The target is a LuxR C-terminal-related transcriptional regulator from Sutterellaceae.

Target sequence: MNLYSQLTEHQKKVVSLVAKGLTCSIIGERLGKSRRTIERHRGNVLRILRVDTPEELNNILAQISNGS

Starting antibody Fv, numbered sequentially along each chain (H: heavy, L: light; unprefixed residues are the target's): VH: EVQLQQSGTVLARPGTSVKMSCKASGYSLTDYSMHWVKQRPGQGLEWIGSINAYRGSTNYKQKFKGKAKLTAVTSASTAYMEVNSLTNEDSAVYYCTRIRHWIGRDYWGQGTLVTVSA VL: DIQMTQTTSSLSASLGDRVTIGCRASQDLLLYSNWYQQKPDGAVRLLIYYNDDLESGVPSRFSGSGSGTHFSLTISNLEQEDIGTYFCHQNLSIHRTFGSGTKLEIK

The predicted pose of the binder on its target:
């Protein structure tokens, strides 16, 4: 029932790479998407997760790992 | 469309409390955290804390823990900040803001002036 | 908390000038530096986010640059409405911090 489970497989890939600190340009290269597309995906994922900062994102991801 | 409307100027005495409001329109208060920022006369912007109305959680800068209290009433689309035990150091303009982190714009309230005088 | 340092507190420039305002962070911010403008009437708006992305509705004469711990805001072709105070800001951590601000005046 967590917000992470609402993400698509592509959104999960994007969020994991954002959490590692990769730029949208590098993420785009890895996923075969433009930088602009990744920027849009990153914004949408962060809004879905209701997080404002990378610290909050990492906290959410750590909670999901511990609670699985 | 998106607007953050803050409550009016407060004249307060030392040792009292003030509760100010920030009414959000044009979006759901549960979709974005609300942040509060302090600015003393002639000084810069100082982050106080944030409230996530979806999770019901708050974060505070250490110096404001126990000094400021953030709440939200989602049915009224309104966030609140209460500042207790007022001193002259609390005289400031206080802003509420929806800080951009996603697709969309950053939005700031117009500020609430609080003046604490003996 | 992450410290944001703006060593220039005020700056005077002429219409049409190029102005650069600097900021240093106490640690690597990755992509998470931002620039805010506060108008003389107190109104605050975001100009630059993710180090160098321009917020919608902000004129293209504003640009951001830098990475890691050093960031700058550049205003090209300075206009009268650019009077105000400019703050750098970080959102890497939950506890946000702003620089002390750089007041821009036009001669």

All structures here are computed, so every effect on binding is a prediction rather than a measurement.

## Candidate 1

What does H:Y54S + L:Y32F do to the starting design, our first template? H:Tyr54 in CDR-H2 rests against Leu3 and Arg50, and L:Tyr32 in CDR-L1 against Pro54.

Result: Predicted affinity falls sharply, and no reliable bound structure emerges. Serine gives up an aromatic surface and phenylalanine a hydroxyl; either loss could be responsible.

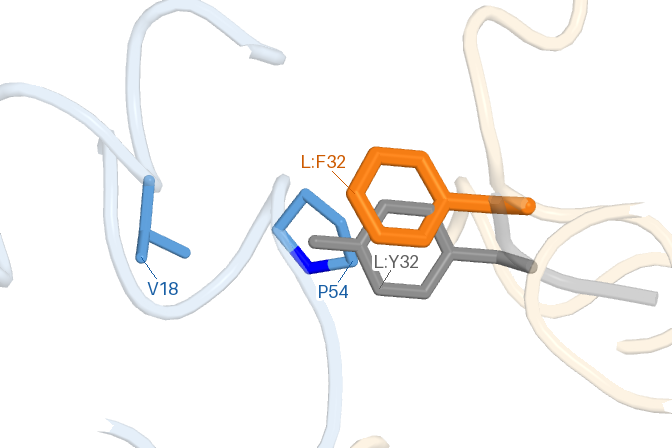
L:Y32F beside Val18 and Pro54, with the old side chain gray, the new one orange and target residues blue. The close-ups each come from a single predicted structure, whose polar contacts are dashed; some don't hold up in repeat predictions, and the text doesn't count them.

## Candidate 2

How does H:Y54M + L:R96S fare? It replaces the ring against Leu3 and Arg50, along with the CDR-L3 arginine that forms a salt bridge with Asp52.

Result: The pair is predicted to be damaging, and its placement is uncertain. Serine cannot balance the charge of Asp52, and flexible methionine may substitute poorly for a flat ring.

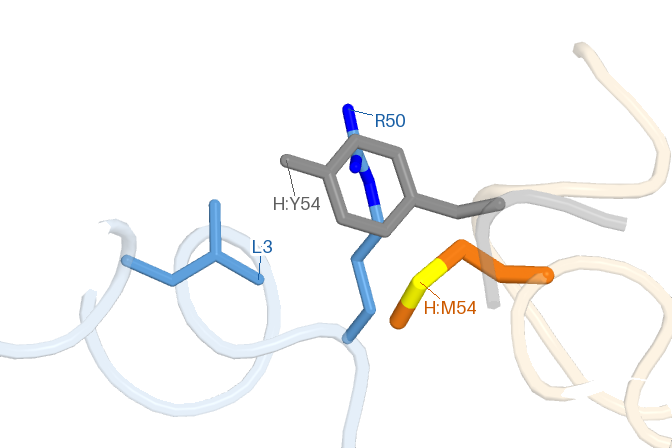
H:Y54M with Leu3 and Arg50.

## Candidate 3

What follows from L:Y50G + L:L92I? L:Tyr50 in CDR-L2 leans on Arg42, while L:Leu92 in CDR-L3 touches Pro54 and shares a backbone hydrogen bond with Glu55.

Result: Both mutations together are predicted to be tolerated, leaving the template unchanged. Glycine makes no lasting contact, suggesting that the tyrosine contributes little. Isoleucine still meets Pro54, and a new hydrogen bond from L:Ser93 to Glu55 may offset the lost backbone one.

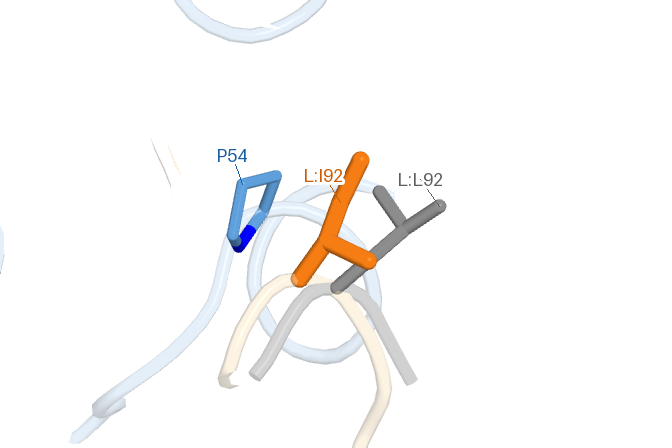
L:L92I with Pro54.

## Candidate 4

What about L:Y32M + L:R96H, which changes the tyrosine against Pro54 and the arginine paired with Asp52?

Result: This candidate scores far below the template, without a dependable binding arrangement. Histidine is shorter than arginine and mostly neutral, so it probably cannot sustain the salt bridge. Losing the tyrosine may add to the cost.

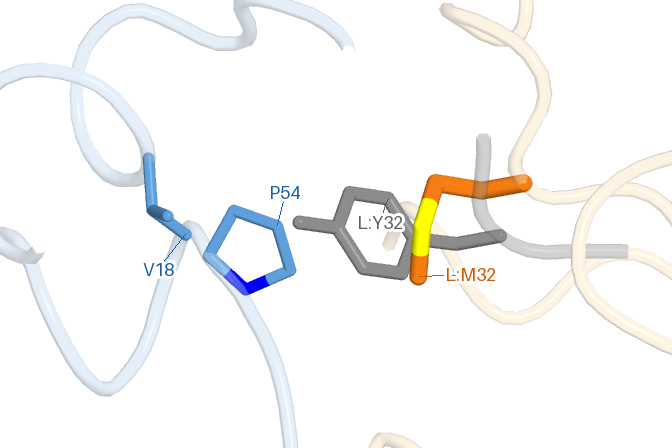
L:Y32M with Val18 and Pro54.

## Candidate 5

How does the interface respond to H:H101D + L:N91S? H:His101 in CDR-H3 lies against Leu46, Asp52 and Thr53 and hydrogen-bonds to the Asp52 backbone. L:Asn91 in CDR-L3 only grazes Asp52, Thr53 and Pro54.

Result: There is a steep fall in predicted affinity, and the complex cannot be modeled with confidence. A carboxylate near acidic Asp52 and nonpolar Leu46 is a plausible cause, though the serine's share is unknown.

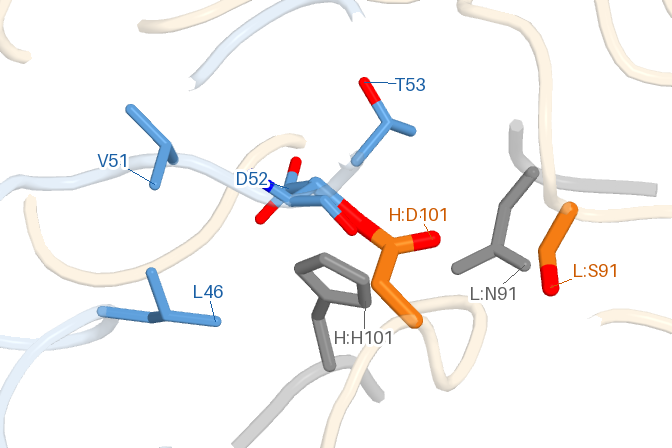
H:H101D + L:N91S with Leu46, Val51, Asp52 and Thr53.

## Candidate 6

What comes of H:S33N + L:L31Q? H:Ser33 in CDR-H1 hardly reaches Asp52, and L:Leu31 in CDR-L1 sits against Thr23.

Result: The pair is predicted to be advantageous and becomes the template. H:Asn33 hydrogen-bonds to Asp52 and Glu56, while L:Gln31 has no stable partner. H:Arg55 also gains a salt bridge with Glu56. The longer, neutral amide seems well suited to these acids, although neither mutation is tested alone.

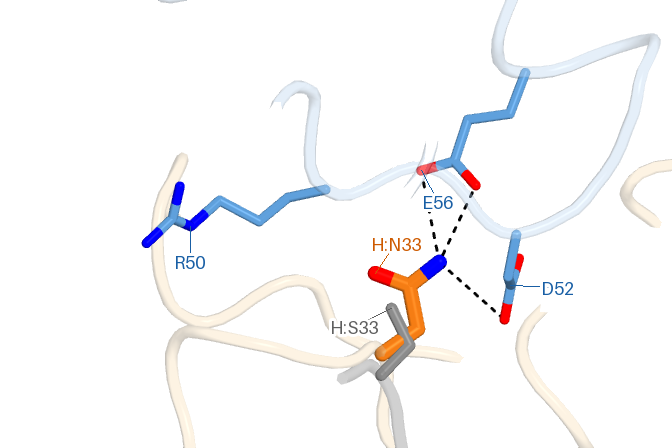
H:S33N with Arg50, Asp52 and Glu56.

## Candidate 7

Where does H:H35S + H:H101F lead? H:His35 in CDR-H1 hydrogen-bonds to Asp52. In this template, H:His101 bonds to the backbone of Leu46, Arg47 and Val51.

Result: Predicted affinity falls. Phenylalanine touches Val18, Leu46, Asp52, Thr53 and Pro54, but serine loses hold of the target and the H:Arg55 bridge to Glu56 disappears. The added nonpolar contact apparently does not repay the lost polar ones, perhaps especially the bond to Asp52.

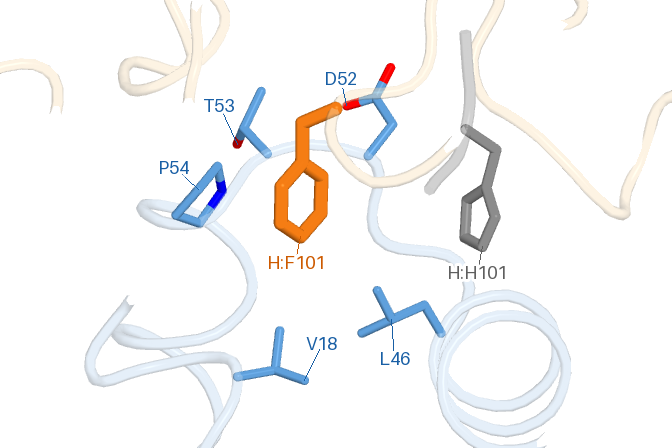
H:H101F with Val18, Leu46, Asp52, Thr53 and Pro54, the old binder overlaid on the new pose.

## Candidate 8

What is the effect of H:N33D + L:R96I? H:Asn33 bonds to Asp52 and Glu56, while L:Arg96 engages both the charge and the backbone of Asp52 and touches Thr53.

Result: The combination is predicted to be severely damaging, with no trustworthy pose. It adds a negative charge and removes a positive one beside an acidic patch, which likely turns attraction into repulsion.

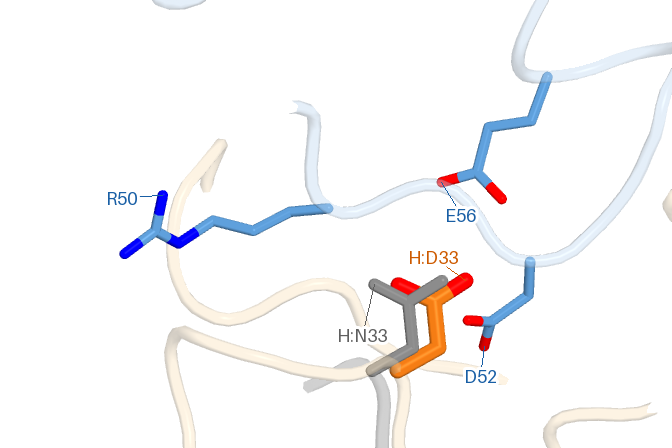
H:N33D with Arg50, Asp52 and Glu56.

## Candidate 9

How does H:I103V + L:Y50H compare? H:Ile103 in CDR-H3 lies over Gly43 and Asn44, and L:Tyr50 now only brushes Arg42.

Result: It scores about level with the template and is not kept. Valine meets Gly43 and Arg47, while histidine remains a marginal neighbor of Arg42. Similar side chains making modest contacts probably leave the balance unchanged.

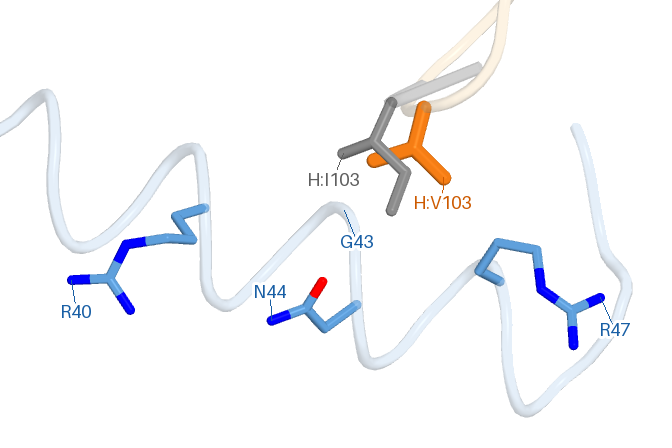
H:I103V with Arg40, Gly43, Asn44 and Arg47.

## Candidate 10

What happens with H:W102Q + L:L92Y? H:Trp102 in CDR-H3 covers Arg42, Gly43 and Leu46, and L:Leu92 contacts Pro54 and the Glu55 backbone.

Result: Predicted affinity holds steady, and so the template stays. Glutamine gives up Leu46 but hydrogen-bonds to Arg42, possibly an even trade. Tyrosine preserves the leucine's contacts, as might be expected when the hydrogen bond uses backbone atoms.

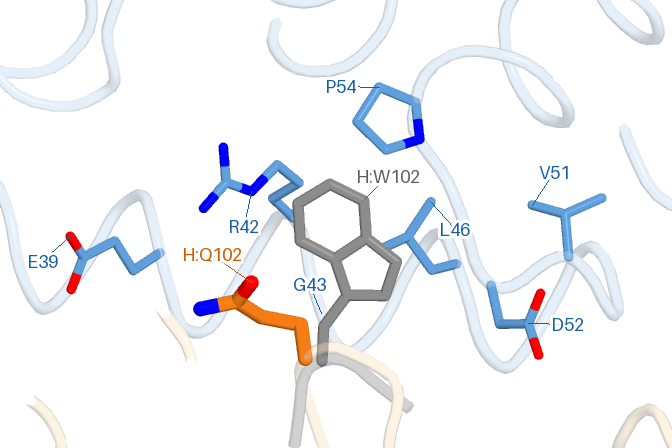
H:W102Q with Glu39, Arg42, Gly43, Leu46 and Asp52.

## Candidate 11

What does H:H101L + H:I103L bring? The histidine bonds to the target's backbone and touches Leu46, Arg47 and Asp52; the isoleucine touches Gly43 and Asn44.

Result: The pair is predicted to be tolerated but is not adopted. H:Leu101 stays against Leu46 and Asp52, whereas H:Leu103 has no persistent contact. The histidine's hydrogen bonds thus look dispensable, though a new salt bridge from L:Asp52 to the target's Arg35 may compensate.

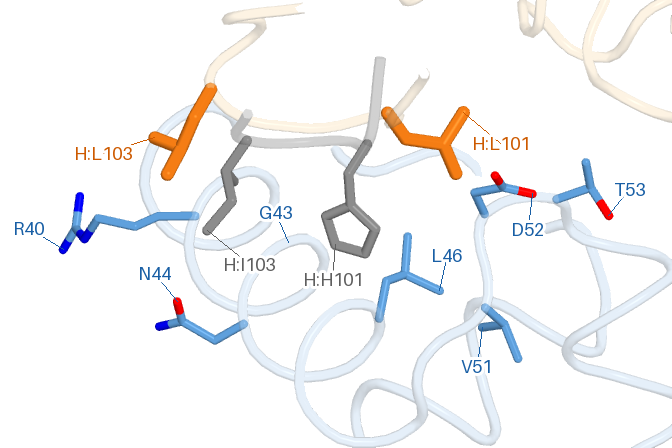
H:H101L + H:I103L with Gly43, Asn44, Leu46 and Asp52.

## Candidate 12

How does H:N52E + H:Y54R turn out? Within CDR-H2, H:Asn52 hydrogen-bonds to the Arg50 backbone, and H:Tyr54 rests on Leu3 and Arg50.

Result: The candidate scores below the template. Glutamate finds no regular partner, and arginine only skims Met1 and Leu3. Neighboring H:Arg55 also lets go of Leu49, Arg50 and Glu56. Glutamate lacks the amide's hydrogen-bond donor and arginine may be repelled by Arg50, so either could dislodge this loop.

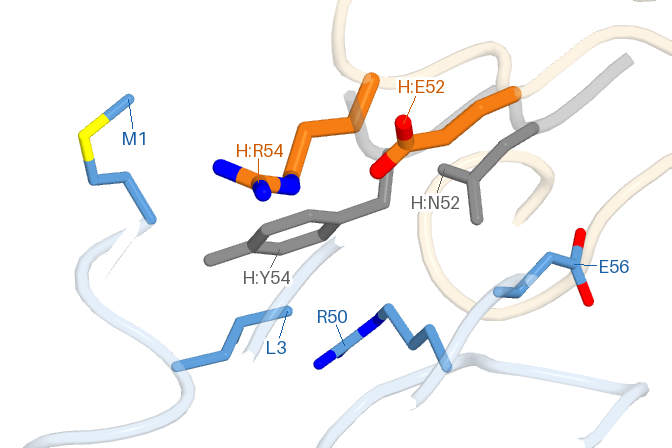
H:N52E + H:Y54R with Met1, Leu3, Arg50 and Glu56.

## Candidate 13

What changes with H:D31Y + L:Y50D? H:Asp31 in CDR-H1 forms a salt bridge with Arg50, while L:Tyr50 makes only glancing contact with Arg42.

Result: Predicted affinity rises, and this becomes the template. H:Tyr31 lies against Arg50, which gains a hydrogen bond from H:Thr30. L:Asp50 forms a salt bridge with Arg42 and a backbone-mediated hydrogen bond with Arg35, and L:Asp53 pairs with Arg35. These arginines may reward an acid despite nearby Glu39, which would fit the lack of gain with glycine or histidine. The tyrosine could contribute too.

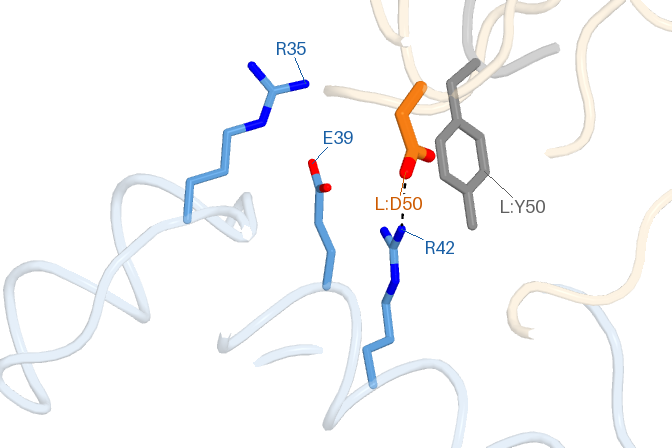
L:Y50D with Arg35, Glu39 and Arg42.

## Candidate 14

How does CDR-H3 take H:R100F + H:W102Q? H:Arg100 has no consistent target contact, and H:Trp102 now sits against Arg42 and Leu46.

Result: Scoring above the template, this candidate replaces it. H:Phe100 settles against Leu46, Arg47 and Asp52, H:Gln102 touches Gly43, and L:Gln31 reaches Cys24. The ring probably supplies useful packing while removing a positive charge from an arginine-rich neighborhood. H:W102Q brought no gain in candidate 10, which hints at the phenylalanine, but the template and partner mutation differed there.

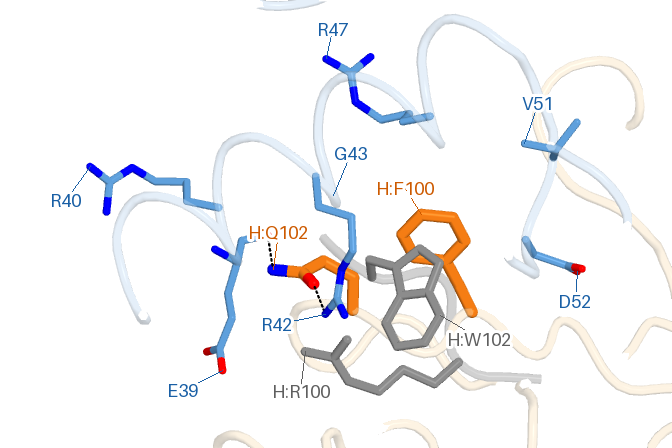
H:R100F + H:W102Q with Arg42, Gly43, Arg47 and Asp52.

## Candidate 15

What does H:Y54H + H:R55Y yield? H:Tyr54 contacts Leu3 and Arg50, while H:Arg55 bonds to the backbone of Leu49 and Arg50 and touches Ile60.

Result: The swaps are predicted to be tolerated, with no real gain, so the template stands. Histidine retains the tyrosine's contacts and hydrogen-bonds to Arg50. H:Tyr55 keeps the Leu49 bond and lies against Leu49, Arg50 and Ile60. Rings with polar groups seem able to serve both positions.

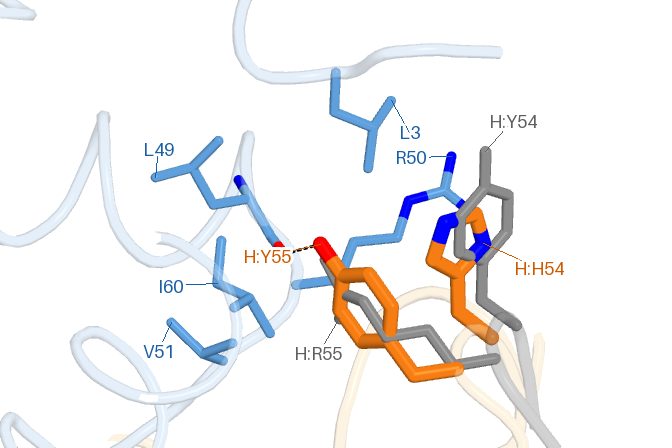
H:Y54H + H:R55Y with Leu3, Leu49, Arg50 and Ile60.

## The final design

Candidate 14 is the best overall, scoring far above the start with a confidently modeled interface. It carries H:D31Y + H:S33N + H:R100F + H:W102Q + L:L31Q + L:Y50D.

Final sequence: VH: EVQLQQSGTVLARPGTSVKMSCKASGYSLTYYNMHWVKQRPGQGLEWIGSINAYRGSTNYKQKFKGKAKLTAVTSASTAYMEVNSLTNEDSAVYYCTRIFHQIGRDYWGQGTLVTVSA VL: DIQMTQTTSSLSASLGDRVTIGCRASQDLLQYSNWYQQKPDGAVRLLIYDNDDLESGVPSRFSGSGSGTHFSLTISNLEQEDIGTYFCHQNLSIHRTFGSGTKLEIK

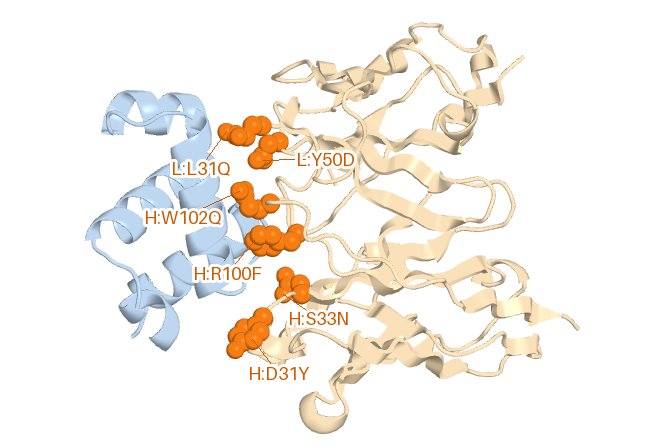
The final complex, with the target pale blue, the binder pale orange and side chains that differ from the start as orange spheres.

## What does this target want from a binder?

Because the mutations come in pairs, single-position preferences are inferences. The predictions favor surrounding the target's Asp52 with hydrogen-bond donors and positive charge: H:Asn33, which also reaches Glu56, H:His35 and L:Arg96. Around Arg50, they favor rings at H:31 and H:54, supported by hydrogen bonds from H:Thr30, H:Asn52 and H:Arg55.

The Leu46 and Arg47 surface suits phenylalanine at H:100, while Arg35, Arg36 and Arg42 suit the acids L:Asp50, L:Asp52 and L:Asp53. L:Tyr32 bonds to Arg42 and covers Pro54, beside the contacts of L:Ile94 with Glu55 and Glu56. H:102, H:103 and L:92 appear more permissive.

The predictions argue against acids at H:33, H:52 or H:101, and against non-aromatic residues at H:54. They also favor leaving L:Arg96, L:Tyr32 and H:His35 in place, since every candidate that replaces one of them scores below its template.